Designing a minibinder for a DUF3892 protein

A tyrosine near the very end of the target chain makes a distinctive landmark, offering its ring from a loop beside a site rich in other aromatic residues. The target is a DUF3892 domain-containing protein from Bacteroidota, and its partner is a helical minibinder of 76 residues.

Target sequence: MAEYRISGIWKNSDGIITHYAVHLRTKNADGKSYTIDKAVKMTKAAAVELLQKPSNTAKTYLWDYAAASWFAGGDVHVVAGNQSFLRTTHDGTVRDNLLHLINYRYIY

Starting binder: QFTSEEELLFFGFVQSAKAARGNARLLFEIAKKMGITVELLERIIERLKEREREGFKQVEAIIKVFEKTLELLKSQ

In silico complex, binder last:
Amino acid sequence: MAEYRISGIWKNSDGIITHYAVHLRTKNADGKSYTIDKAVKMTKAAAVELLQKPSNTAKTYLWDYAAASWFAGGDVHVVAGNQSFLRTTHDGTVRDNLLHLINYRYIY
Amino acid sequence: QFTSEEELLFFGFVQSAKAARGNARLLFEIAKKMGITVELLERIIERLKEREREGFKQVEAIIKVFEKTLELLKSQ
């Protein structure tokens, strides 16, 4: 069972999400805290494949600029179809939720 | 390169710049709250300049704001 956080996206010139920034979340040796690993750049298809496994869970990772800290957002899950895609449970539309994540092209 | 913690600070600061609409004085206060050092902000600015040289021109405006913020951090 693996826990993930999704903090960001890459978009092509048409504004379509092509990749997700996926962080592994692991429990530390103290059993009371967690480490968020460096983002792995995953294609949309790879992220869908990862989260199709029921033992894998993900939440968005969001920035609260007033508190100057990151926090976990809504659960991210696969919506099955001709082209499976990711959505959150929070806002009711798949595109709006994940499209609000930060643009990772600023670094990579 | 950036550690995982530094990467999150980088993106948190970029997101703060967008929310602040480029107000360098507000960003200076946010940087202090986040614990962003002069050294880290210099590395962030250099990475953004590399992205600009690689063709991602959208970073030009935020570089200018971060450079102004850096001046404020250095002057405290």

Every structure here is computed, and every effect on binding is a prediction from the modelled interface, not a measurement. Each trial makes substitutions in the incumbent, the best binder so far, and is judged against it.

Q: What does F2P+L8V+L9V do to the starting binder?

A: It is predicted to impair binding severely, and the variant cannot be placed reliably. In the incumbent, Phe2 makes a backbone hydrogen bond to target Lys38, Leu8 in helix 1 rests on target Tyr61 and Trp70, and Leu9 has no lasting contact. Valine's shorter reach and weaker helix preference may both matter.

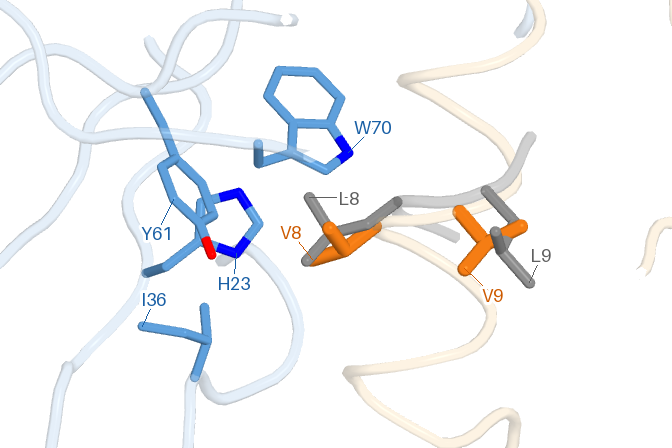
L8V+L9V near target Ile36, Tyr61 and Trp70, with old side chains gray, new ones orange and target residues blue. Throughout, dashed lines are the polar contacts of just the one model drawn; the text follows the consensus of the predictions, so the two can differ.

Q: How does S4Q+E7R+R51Y fare?

A: It is a far poorer predicted binder, with no trustworthy pose. The original Ser4, Glu7 and Arg51 hydrogen-bond to target Ile36, Tyr108 and Arg105, respectively. Glu7 also lies against target Lys38, which might repel an arginine.

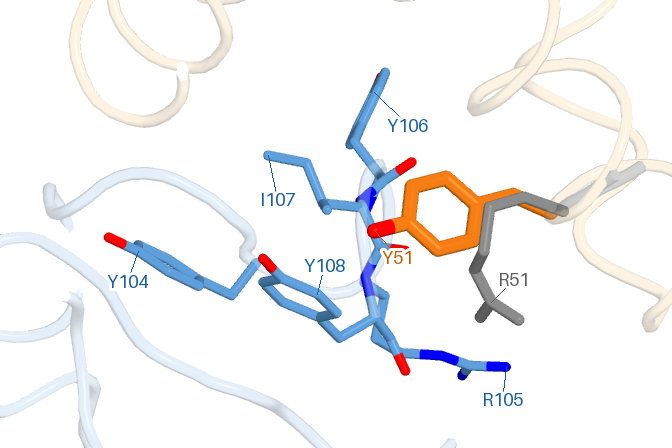
R51Y laid onto the earlier design's pose, near target Arg105, Tyr106 and Ile107.

Q: What about S16L+R47W?

A: The pair is computed to be strongly unfavorable, and its placement is uncertain. Leucine cannot reproduce the side-chain hydrogen bond from Ser16 to target Trp63. In helix 3, a rigid tryptophan may fail to reach the backbone of target Ile107 as Arg47 does.

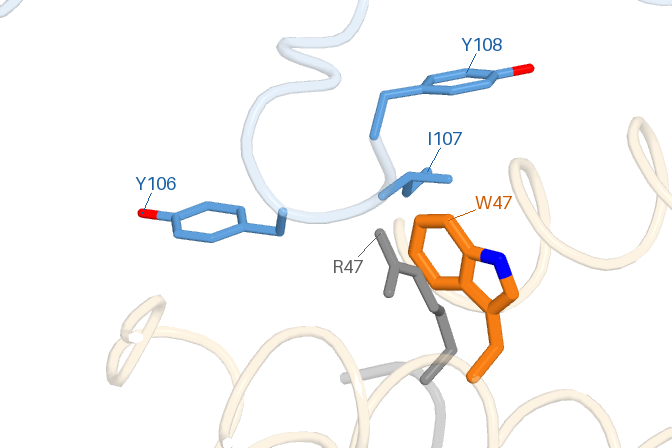
R47W beside target Tyr106, Ile107 and Tyr108.

Q: What follows from F10Y+Q15N?

A: It is predicted to boost binding greatly and becomes the incumbent. Tyr10 keeps the packing on target Ile107 and adds a hydrogen bond to its backbone, while Asn15 still meets target Trp63 and Ile102. The new hydroxyl is a plausible cause, though neither substitution is tested alone.

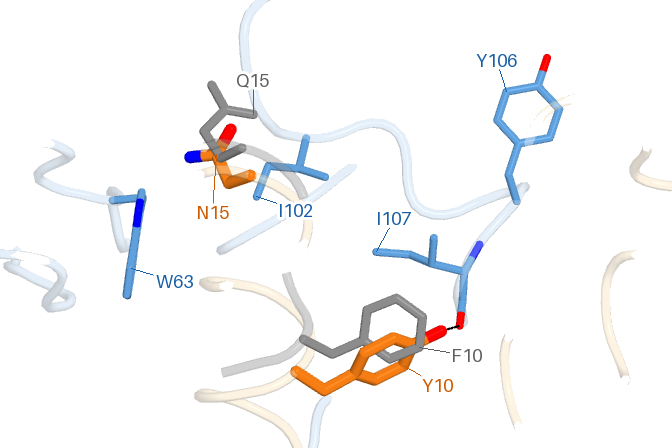
F10Y+Q15N with target Trp63, Ile102, Tyr106 and Ile107.

Q: Where does F11L+I30N+F56H stand?

A: Predicted binding is essentially unchanged, so the incumbent stays. Leu11 loses target Ile107, and His56, in a loop, loses target Arg105. Asn30 in helix 2 gains a hydrogen bond to the backbone of target Tyr65, perhaps offsetting those losses.

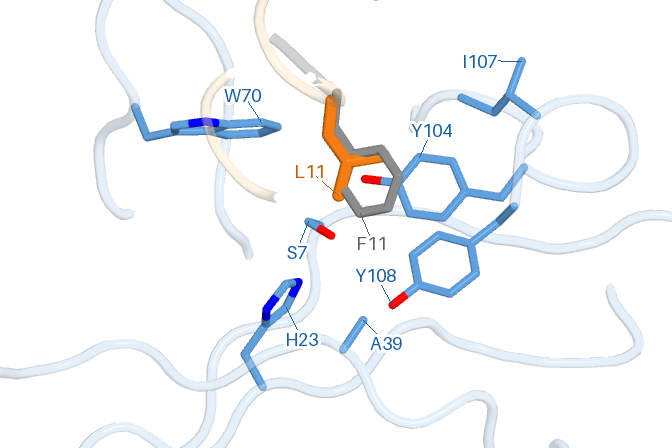
F11L among target Trp70, Tyr104, Ile107 and Tyr108.

Q: What would you expect of E7Q+G12F?

A: It is predicted to diminish binding sharply. Gln7 adds a hydrogen bond to target Tyr108, and Phe12 presses on target Trp63 and Trp70, which glycine only grazes. Yet binder Tyr10 and Phe11 stop packing on target Ile107, suggesting that the added bulk displaces helix 1.

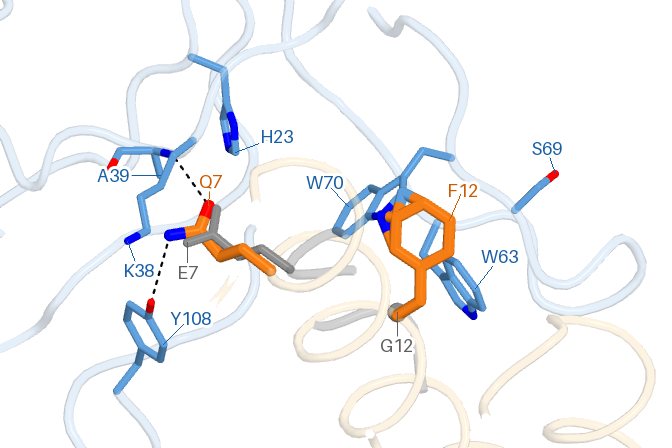
E7Q+G12F near target Lys38, Trp63, Trp70 and Tyr108.

Q: And Y10L+F11I?

A: This is a poorer predicted binder. Leu10 still touches target Ile107 but lacks the hydroxyl to bond with its backbone, and Ile11 loses target Tyr108. Smaller aliphatic groups seem to cover the target's tail less well than the rings.

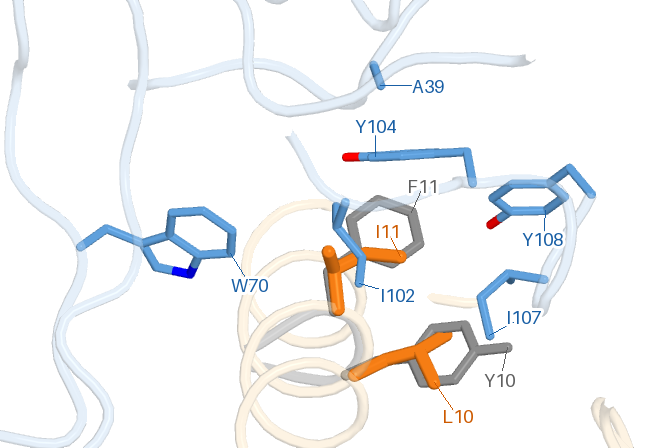
Y10L+F11I beside target Trp70, Tyr104, Ile107 and Tyr108.

Q: How does F11L+I30R+F56H compare?

A: It is computed to be unfavorable. Leu11 and His56 shed the same contacts as before, while Arg30 hydrogen-bonds to the backbone of target Tyr65 and Ala66. Only position 30 differs from the fifth trial, so arginine appears less suitable than asparagine, perhaps because it does not pack on target Tyr65.

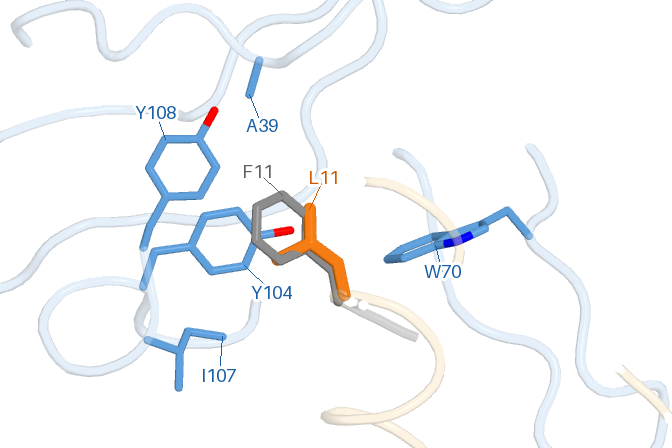
F11L with target Ala39, Trp70, Tyr104, Ile107 and Tyr108.

Q: What happens with L8H+Y10K+M34F?

A: The combination is predicted to impair binding heavily, and no dependable pose emerges. Polar side chains replace Leu8, on target Ile36, Tyr61 and Trp70, and Tyr10, on target Ile107, probably sacrificing hydrophobic packing. Phe34 may also fit target Trp63 and Ala68 less easily than flexible methionine.

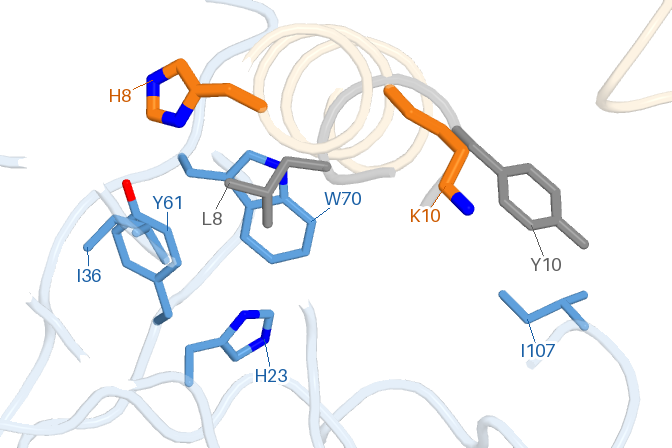
L8H+Y10K laid onto the earlier design's pose, near target Tyr61, Trp70 and Ile107.

Q: What is the effect of S4Y+R51I?

A: The result is a much poorer predicted binder. Tyr4 reaches target Thr35 but loses serine's bond to the backbone of target Ile36. Ile51 lies against target Tyr106 and Ile107, without arginine's bonds to the backbone of target Arg105 and Tyr108. Packing apparently cannot replace these polar links.

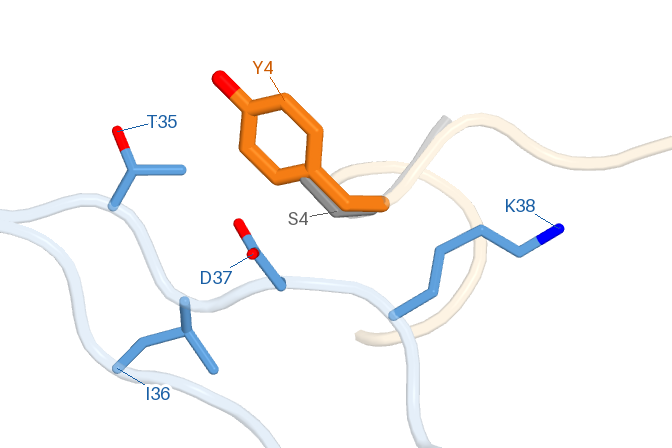
S4Y beside target Thr35, Ile36, Asp37 and Lys38.

Q: How about L8I+A19S+Q58M?

A: These substitutions are predicted to diminish binding. Ser19 and Met58 keep their contacts with target Tyr65 and Tyr106, respectively, but binder Ile8 and Ser4 both lose target Ile36. Isoleucine branches closer to the backbone than leucine and may fit less well.

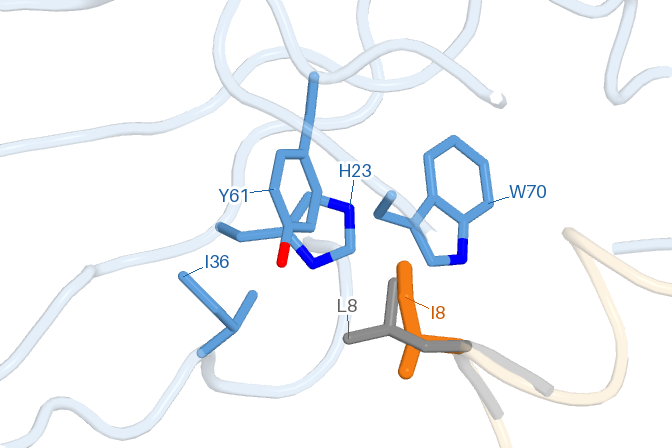
L8I among target His23, Ile36, Tyr61 and Trp70.

Q: What comes of E7W+R51Y?

A: It is computed to be highly unfavorable. Trp7 stays against target Lys38 but gives up the complementary charge and a bond to the backbone of target Ala39. Tyr51 bonds to target Tyr108 but no longer to Arg105. Binder Phe2 and Ser4 also lose their original hydrogen bonds, suggesting that this end shifts.

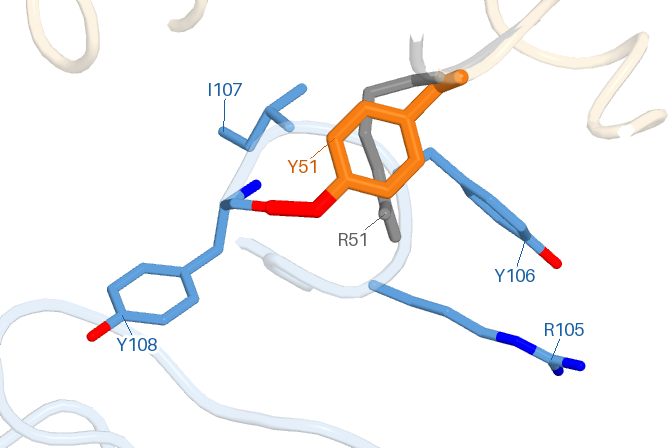
R51Y near target Arg105, Tyr106, Ile107 and Tyr108.

Q: Where does V14I+S16T+F56N land?

A: It is predicted to impair binding. Ile14 still meets target Ile107, and Thr16 still bonds to target Trp63. Asn56, however, loses target Arg105, and the bonds from binder Arg47 to target Tyr108 and from binder Arg51 to target Arg105 disappear. The Phe56 ring may help hold the target's tail in place.

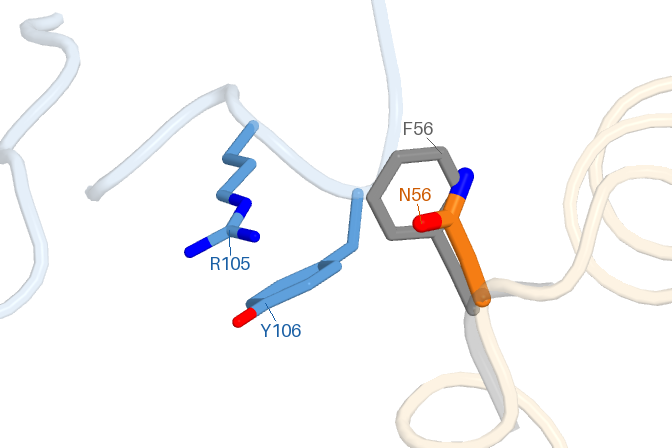
F56N beside target Arg105 and Tyr106.

Q: What would you expect of N15Q+K18I+E60I?

A: It is predicted to improve binding and takes over as the incumbent. The longer Gln15 keeps target Trp63 and Ile102 and reaches Tyr65, while binder Arg51 gains packing on target Tyr106. Ile18 merely brushes the target, as lysine did, and position 60 has no consistent contact either way, so the contacts leave their contributions unexplained.

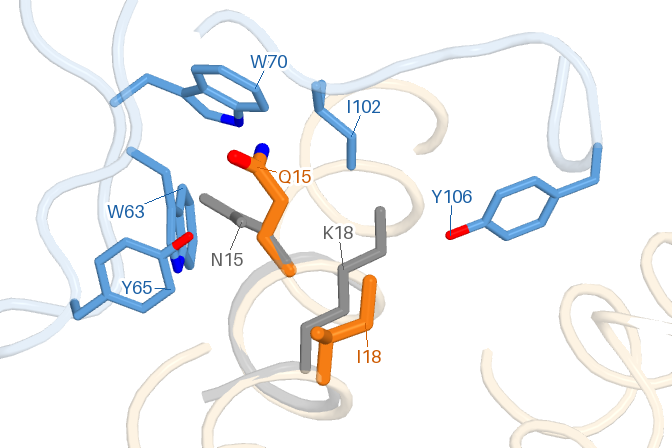
N15Q+K18I with target Trp63, Tyr65, Ile102 and Tyr106.

Q: How does L8Y+V59M fare?

A: It is a far poorer predicted binder. Tyr8 adds hydrogen bonds to target His23 and the Asp37 backbone, and Met59 in helix 4 stays on target Tyr106. But binder Ser4 loses target Ile36, Asp37 and Lys38, as though the larger ring pries away the start of helix 1.

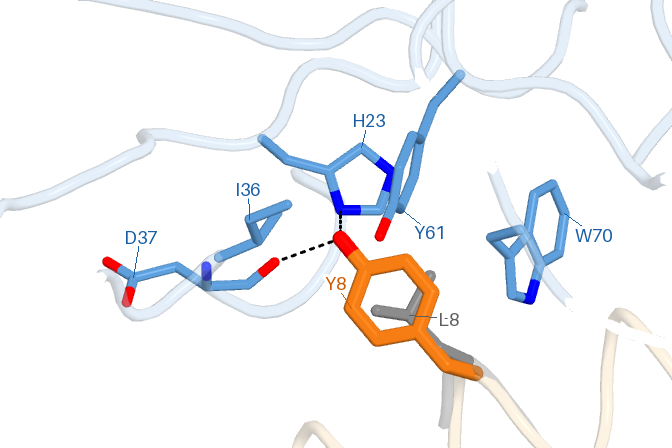
L8Y among target His23, Ile36, Asp37, Tyr61 and Trp70.

Q: What happens with Y10Q+F13P+K33L?

A: The set is computed to be very unfavorable and leaves the pose unresolved. Gln10 removes the ring that lies on target Ile107, and Leu33 cannot make lysine's side-chain bond to the backbone of target Ala66. Phe13 hardly meets the target, but a proline there probably disrupts helix 1.

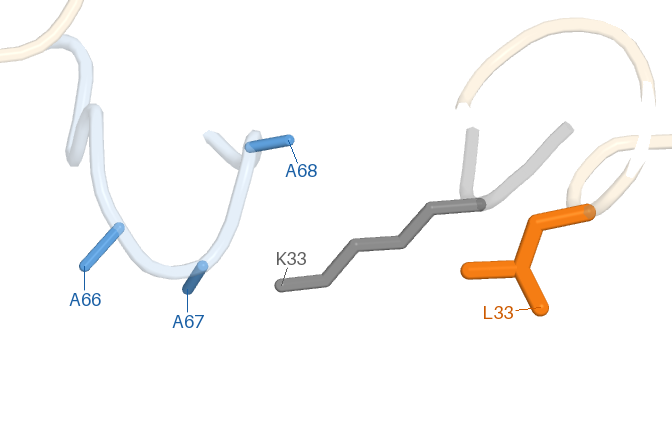
K33L laid onto the earlier design's pose, near target Ala66, Ala67 and Ala68.

The best design overall comes from the fourteenth trial and is a far better predicted binder than the start, with a confidently modelled interface. It carries F10Y+K18I+E60I, position 15 having returned to glutamine.

Final binder: QFTSEEELLYFGFVQSAIAARGNARLLFEIAKKMGITVELLERIIERLKEREREGFKQVIAIIKVFEKTLELLKSQ

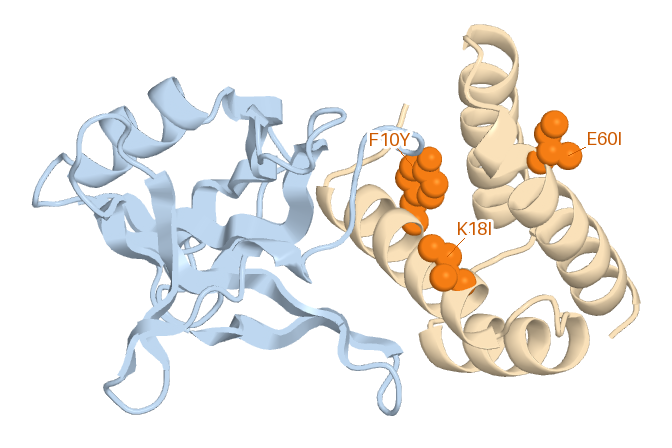
The final complex, with the target pale blue, the binder pale orange and side chains that differ from the start as orange spheres.

The predictions favor a binder whose first helix fits closely against the target's aromatic surface. That means leucine at 8 on target Ile36, Tyr61 and Trp70, tyrosine at 10 to pack on and bond to target Ile107, and phenylalanine at 11 between target Trp70 and the tail. Around target Trp63, the favored design has binder Gly12, Gln15, Ser16 and Met34.

At the edges, the predictions favor polar side chains that reach the target's backbone, namely binder Ser4, Glu7, Lys33, Arg47 and Arg51, along with a ring at 56 over target Arg105 and Tyr106. Since the substitutions come in groups, these preferences are inferences. They argue against bulk at binder positions 4 and 12, reshaping Leu8, proline within helix 1, and trading hydrogen bonds to the target's backbone for extra packing.